The target is a right-handed beta helix domain-containing protein from Emiliania huxleyi.

Target sequence: MPCQLLSSRRGNELQRNGGAQIAISGRGTAPLVVGNALREAPAAAGVLCSAGARGCVRSNEIVGAGKAGVRVCEGSSTAVEYNGVRGGGECGISLSSGATSRVAANDVSRNRKAGVLVWGGETRPLLCRNTVHDGEQAGIYLYAAARGVLLRNEVYANAGAGVLITEGAQPLLPESMAWL

Starting binder sequence: MKKISLKELKKLYKKNKSFKKIKGREFAFVKEGKIVHLYEVTKDGIARFILAIDPSSLSDENNLKFKEIKEFLKK

Here is the predicted structure of the unmutated complex.
């Protein structure tokens, strides 16, 4: 079933607005956030998915977010795919608090913290076919008992480890580390 | 960019490292405090810092590399 089209119209010139330039919230809808250009939000996330959000965030260009480029939390399952997420002041993509999203085929680069951050004991995303590179810390960092699956990601040229796993996190790494 | 030459890696961690070839790929295991660092050594003598993991995460038995890390820590 294709996602219902509910595109945001706050793309190119969004400013700080208290936490995110685009917000998806609640289980009642499955919005489609597609093809947006989000730039320079000094104190905000690019896209926030919370409170059981579904739908998808696809093919967006997210540059210079002050916080995470994309944040998925509070039991959300929003698909996050084919986005460019770069130049952020914190991590590129953050998943926490029970997020279970498929995070696929994103190009995540030049973020000041981990490219992809996953934490919390109920958090279990699928991270697949992402390219995570040129960041200032680890490529992918899982901690605080997080789980999930890492599959066929390309992780390179980050200043820290390709993958960092601490504090009881136990992701599945079912294939060769060569793709890291 | 977290790369280090193989020669520099050997100098830096004389006693707290072990090398092993797994399925045709060469790996260096290094203990840095309680954290295990895993490097993959390329044919051109570069060690790429592919994984860092602490012992609290080593109970996942479905990851082959965790078995090798556990064996390294028994030494």
């Amino acid at each position: 079933m294709p996602c219902q089209l509910l595109s945001s119209r706050r793309g190119n010139e969004l400013q700080r607005n208290g936490g995110a330039q685009i917000a998806i919230s609640g289980r009642g809808t499955a919005p489609l956030v597609v093809g947006n250009a989000l730039r320079e939000a000094p104190a905000a996330a690019g896209v926030l998915c919370s409170a059981g959000a579904r739908g998808c965030v696809r093919s967006n260009e997210i540059v210079g977010a002050g916080k995470a480029g994309v944040r998925v939390c509070e039991g959300s399952s929003t698909a996050v795919e084919y986005n460019g997420v770069r130049g952020g002041g914190e991590c590129g993509i953050s998943l926490s608090s029970g997020a279970t999203s498929r995070v696929a085929a994103n190009d995540v680069s030049r973020n000041r913290k981990a490219g992809v951050l996953v934490w919390g004991g109920e958090t279990r995303p699928l991270l697949c076919r992402n390219t995570v590179h040129d960041g200032e810390q680890a490529g992918i960092y899982l901690y605080a008992a997080a789980r999930g699956v890492l599959l066929r990601n390309e992780v390179y040229a980050n200043a820290g480890a390709g993958v960092l796993i601490t504090e009881g996190a136990q992701p599945l790494l079912p294939e060769s580390m060569a793709w890291l | 960019m977290k790369k280090i030459s193989l020669k520099e890696l050997k100098k830096l961690y004389k006693k707290n490292k072990s090398f092993k070839k797994i399925k045709g790929r060469e790996f260096a295991f290094v203990k840095e405090g309680k954290i295990v660092h895993l490097y993959e050594v390329t044919k051109d003598g570069i060690a790429r810092f592919i994984l860092a993991i602490d012992p609290s995460s080593l109970s996942d038995e479905n990851n082959l590399k965790f078995k090798e890390i556990k064996e390294f820590l028994k030494k």

All structures and outcomes here are computed predictions, and none has been tested by experiment.

## Mutant 1

Q: The starting binder is the first parent sequence. Its F49, in strand 4, rests on target G160 and A161, while loop residue D60 grazes target Q170, P171 and L172. What do F49→N and D60→S do?

A: The ranking hardly moves, so the parent sequence stays. N49 loses G160 but keeps A161 and a backbone hydrogen bond to target G162. S60 makes no lasting contact. The aromatic ring appears dispensable.

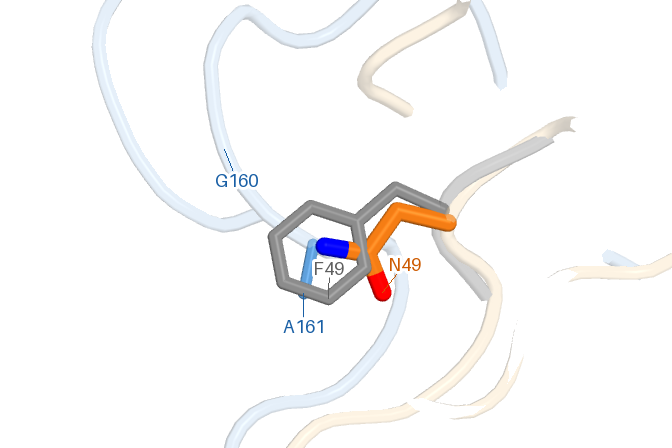
F49→N beside target G160 and A161, with the old side chain gray, the new one orange and target residues blue. Throughout, dashed lines are the polar contacts of just the one model drawn; the text follows the consensus of the predictions, so the two can differ.

## Mutant 2

Q: What if F49→N, again beside target G160 and A161, comes with K65→F, replacing a helix 2 lysine that brushes target E175, S176 and M177?

A: Computed binding goes up, and this becomes the parent sequence. N49 behaves as before, and binder R25 and I50 now reach target W179. The comparison with mutant 1 hints at K65→F, but F65 has no stable target contact here, so the cause is unclear.

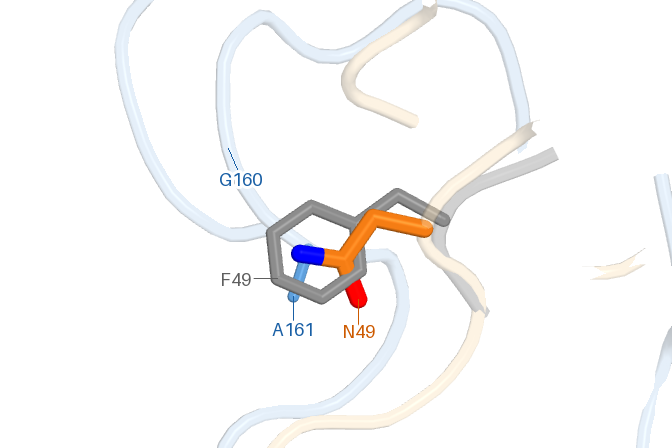
F49→N beside target G160 and A161.

## Mutant 3

Q: Binder E26 in strand 2 and G45 in strand 4 have no regular contact with the target. Do E26→D and G45→K matter?

A: The predicted effect is negligible, and neither is kept. Neither new residue engages the target. Binder R25 loses its hydrogen bond to target W179, apparently at little cost.

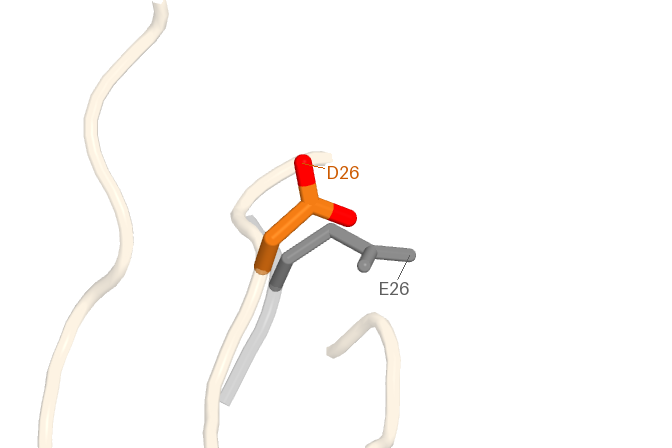
E26→D, with no target residue near enough to draw.

## Mutant 4

Q: Binder loop residue S59 just reaches target Q170, and E71 in helix 2 is off the interface. How do S59→T and E71→K fare?

A: This mutant ranks level with the parent sequence, which stays. T59 packs against Q170, plausibly helped by its extra methyl group, while K71 remains out of contact.

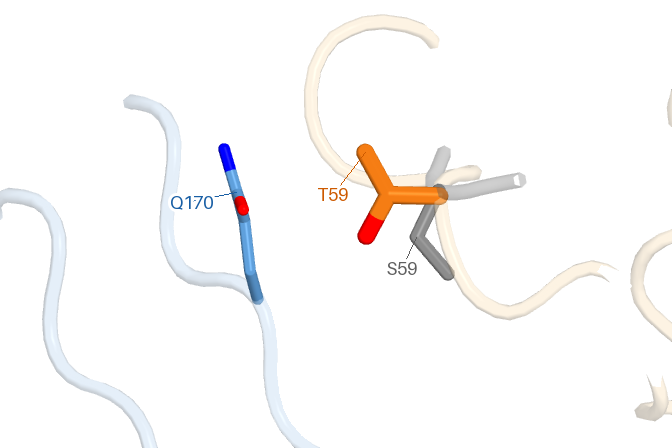
S59→T beside target Q170.

## Mutant 5

Q: In binder strand 4, L51 lies against target V163 and I165, and A52 hydrogen-bonds to both through its backbone. F65 has no firm contact. What follows from L51→M, A52→N and F65→K?

A: Predicted binding is much weaker, and all are discarded. M51 leaves V163 and I165 for target W179. N52 keeps the backbone bonds and touches target A161, and K65 meets target L173. Losing leucine's hydrophobic fit beside the paired strands is a plausible cause, though the other replacements may contribute.

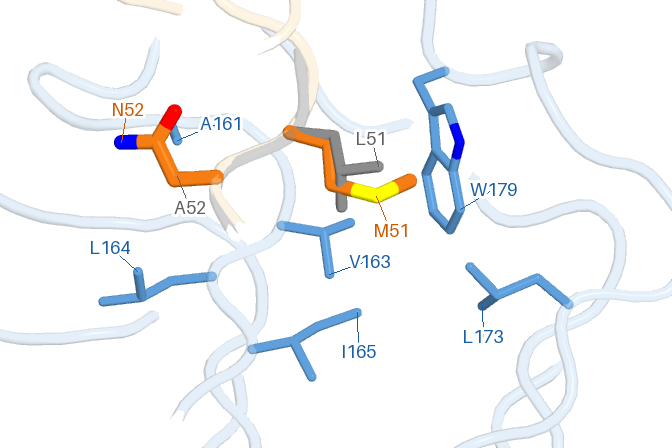
L51→M and A52→N among target A161, V163, L164, I165, L173 and W179.

## Mutant 6

Q: Binder N49 touches target A161 and bonds to G162. Loop residue S57 sits on target I165 and hydrogen-bonds to the backbone of G168 and A169. What happens with N49→I and S57→V?

A: The calculation strongly disfavors the pair, so the parent sequence stands. The binder cannot be placed reliably, leaving no new contacts to read. Valine lacks serine's hydroxyl, and branched isoleucine may fit poorly at 49, but their effects cannot be separated.

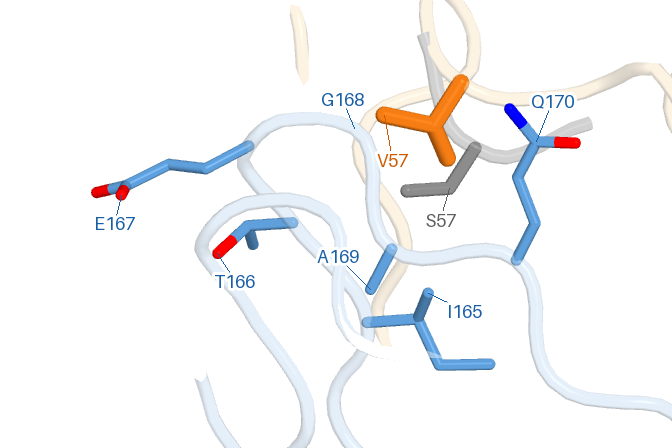
S57→V with target residues I165 through Q170.

## Mutant 7

Q: Binder I50 pairs with the backbone of target V163 and touches W179, while S57 bonds to the target's G168–A169 loop. What do I50→M and S57→L bring?

A: Computed binding goes down, and neither is kept. M50 preserves its contacts and adds a backbone bond to target G162. L57 leans on target G168 and Q170 but loses serine's hydrogen bonds and its contact with I165. That makes position 57 the likelier cause.

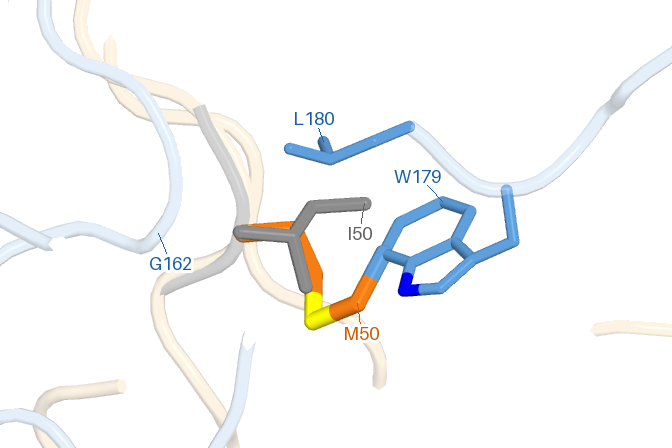
I50→M near target G162, W179 and L180.

## Mutant 8

Q: Binder loop residue K23 is away from the target, and N49 rests on target A161. How does K23→N with N49→Y rank?

A: It ranks about the same, leaving the parent sequence in place. N23 makes no contact. Y49 covers target G160 and A161 as phenylalanine did and keeps the G162 backbone bond, again suggesting that a ring is tolerated but unnecessary.

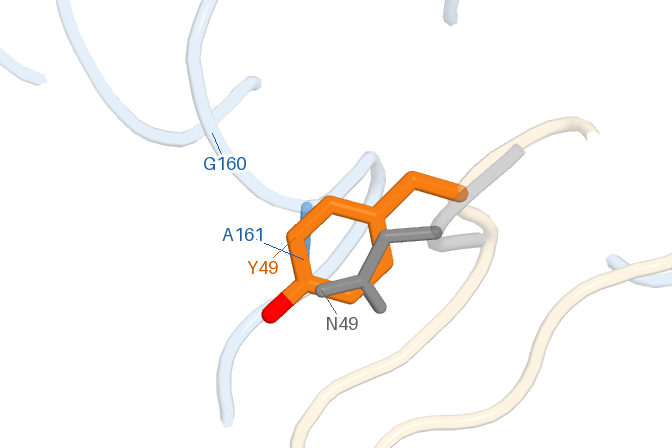
N49→Y beside target G160 and A161.

## Mutant 9

Q: Binder E40 in strand 3 skims target W179, R48 in strand 4 skims L180, and A52 pairs with V163 and I165. What is the effect of E40→D, R48→Y and A52→I?

A: The predicted effect is strongly negative, and the replacements are dropped. D40 and Y48 make no lasting contact. I52 keeps its backbone bonds and presses on target A161 and L164, while binder N49 loses A161 and K2 loses its bond to target N158. A bulky residue at 52 may crowd the strand pairing, though this mutant does not isolate it.

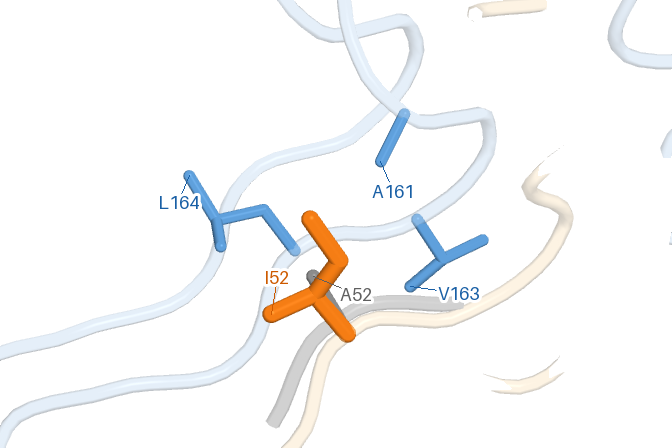
A52→I beside target A161, V163 and L164.

## Mutant 10

Q: Binder D54, in strand 4, contacts target I165, T166 and E167. S57 bonds to target G168 and A169, and F65 has no settled contact. What comes of D54→E, S57→N and F65→N?

A: The mutant ranks far worse and is set aside. E54 keeps aspartate's contacts, and N65 makes none. N57 still bonds to A169 but trades its G168 bond for one to target Q170. Binder L51 comes off target I165, and R25 and I50 lose target W179. The larger side chains may shift the binder, and losing F65 may also count.

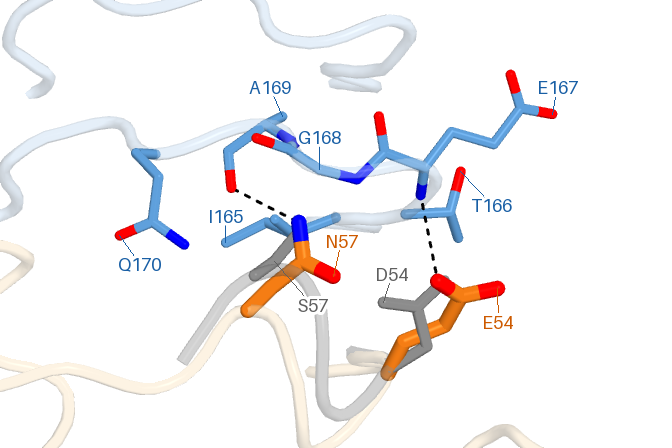
S57→N and D54→E along target I165 through Q170.

## Mutant 11

Q: Binder E40 only brushes target W179, while loop residue K14 and helix residue E71 are off the interface. What do K14→P, E40→F and E71→K do?

A: Predicted binding is stronger, making this the new parent sequence. F40 packs against target L180, as binder R25 and F27 now do, and S59 gains a hydrogen bond to target Q170. P14 and K71 stay out of contact. An aromatic ring should suit leucine better than a carboxylate does, so E40→F is the likeliest contributor, although it is not tested alone.

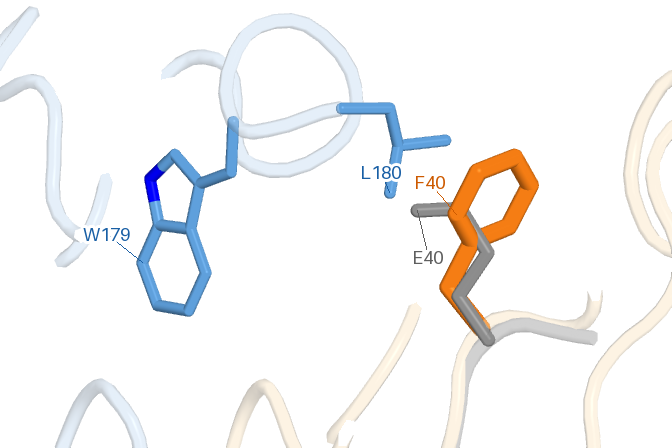
E40→F beside target W179 and L180.

## Mutant 12

Q: In the binder's loops, M1 pairs with the backbone of target N158, S56 hydrogen-bonds to G168, and D60 lightly touches L172 and L173. How do M1→V, S56→Y and D60→L fare?

A: The calculation disfavors them, and the parent sequence is retained. V1 keeps its backbone bond and reaches target L180, but binder R25 and F27 lose that leucine. Y56 gives up the G168 bond, L60 has no stable contact, and binder D54 loses its bond to target E167. Both the loop bonds and the L180 packing may matter.

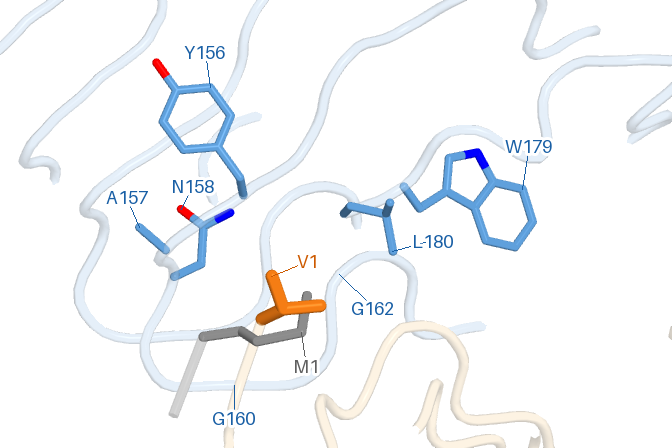
M1→V near target N158, W179 and L180.

## Mutant 13

Q: Binder M1, N49 and I50 make backbone hydrogen bonds to target N158, G162 and V163, respectively. What happens with M1→H, N49→L and I50→S?

A: Computed binding drops sharply, and nothing is carried forward. No dependable placement emerges, so contacts cannot explain the result. Serine favors strands less than isoleucine does, which could loosen the pairing. As in mutant 6, position 49 also carries an aliphatic side chain.

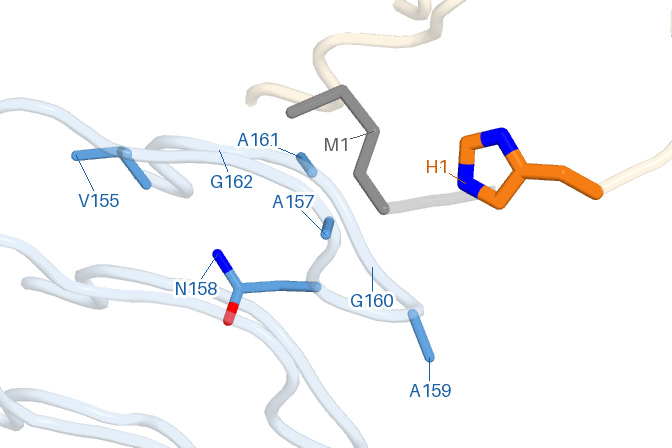
M1→H, laid onto the parent's pose, near target V155 and A157 through G162.

## Mutant 14

Q: Binder S59 now both hydrogen-bonds to and packs against target Q170, while terminal K75 is out of contact. What do S59→T and K75→Q change?

A: Predicted binding is essentially unchanged, so the parent sequence stays. T59 keeps both interactions, probably because threonine also offers a small side chain with a hydroxyl. Q75 does not engage the target.

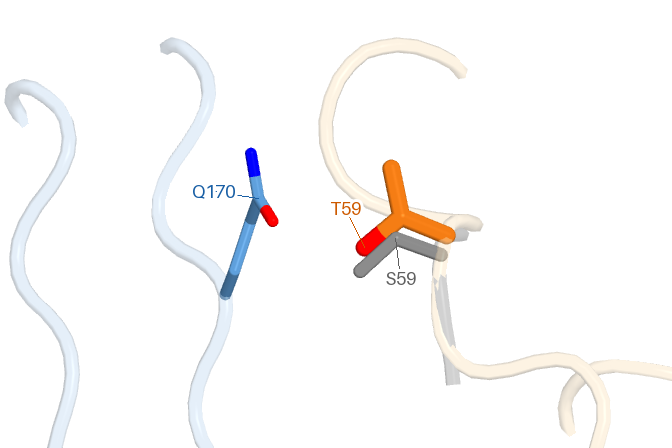
S59→T beside target Q170.

## Mutant 15

Q: Neither binder S18 in strand 1 nor E32 in strand 2 holds the target. What is the effect of S18→G and E32→D?

A: The calculation shows no real preference, and neither is adopted. Both positions stay off the interface. Hydrogen bonds from binder K2, D54 and S59 to target N158, E167 and Q170 disappear, so these are probably not individually decisive.

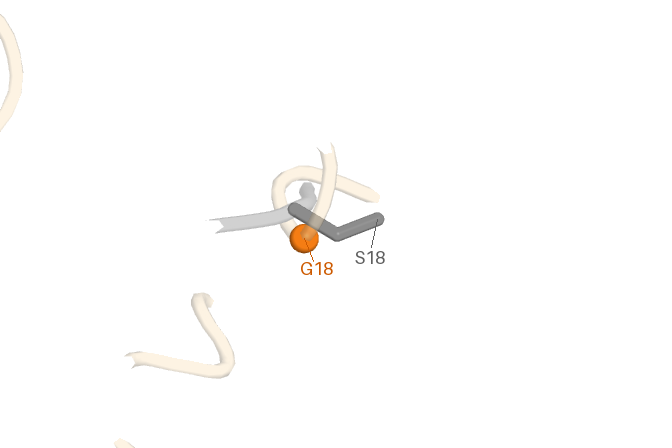
S18→G, with no target residue near enough to draw.

## Mutant 16

Q: Binder I22 in strand 1 grazes target M177, and S59 bonds to target Q170. How do I22→A and S59→Y rank?

A: They rank worse and are left out. Y59 packs on target Q170 and P171, bonding to the P171 backbone instead of Q170. A22 makes no contact, binder R25 and F27 lose target M177, and N63 loses its bond to target L173. Shrinking I22 may undercut the packing around M177, or the large tyrosine may displace the loop.

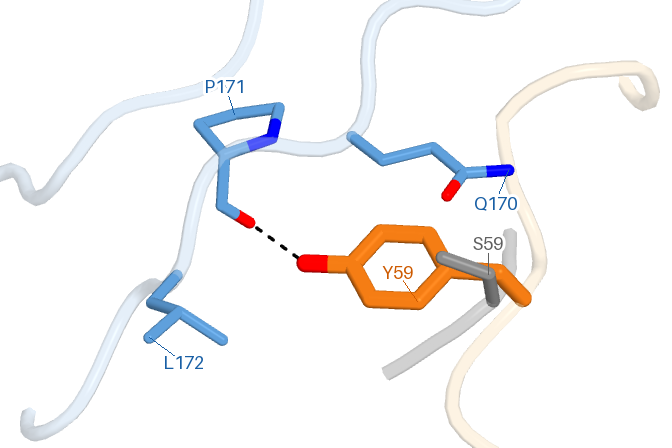
S59→Y beside target Q170, P171 and L172.

## The resulting design

Mutant 11 is the best overall and ranks better than the start, carrying K14→P, E40→F, F49→N, K65→F and E71→K.

Final binder sequence: MKKISLKELKKLYPKNKSFKKIKGREFAFVKEGKIVHLYFVTKDGIARNILAIDPSSLSDENNLFFKEIKKFLKK

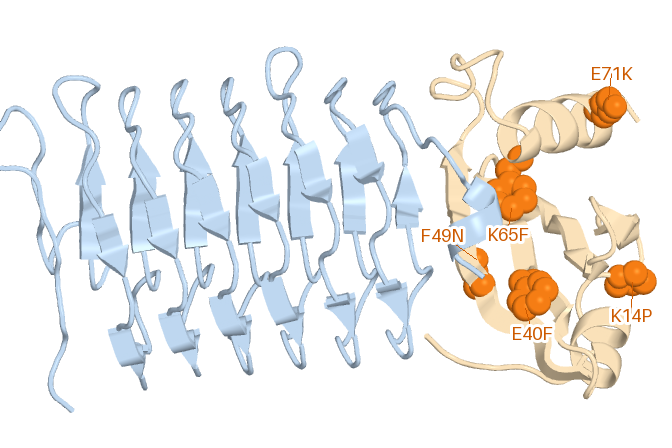
The final complex, with the target pale blue, the binder pale orange and side chains that differ from the start as orange spheres.

## What this target wants

The predictions favor a binder strand, residues 49–54, paired backbone to backbone with target G162, V163 and I165. Binder L51 and I53 supply hydrophobic packing on I165, with L51 also covering V163 and W179. The favored designs keep isoleucine at 50 and a small alanine at 52. Position 49 accepts asparagine, phenylalanine or tyrosine.

Along target E167–Q170, the predictions favor short polar side chains: binder D54, S56, S57, and serine or threonine at 59. At the target's C-terminal end they favor nonpolar packing, with binder F40 on L180, R25 and F27 on M177 and L180, and L64 and F65 on M177 in the final model.

The calculation disfavors mutants with larger residues at 52, 56 or 57, tyrosine at 59, isoleucine or leucine at 49, or the loss of L51 or F65. Each of these comes with other replacements, so treat them as cautions rather than separate rules.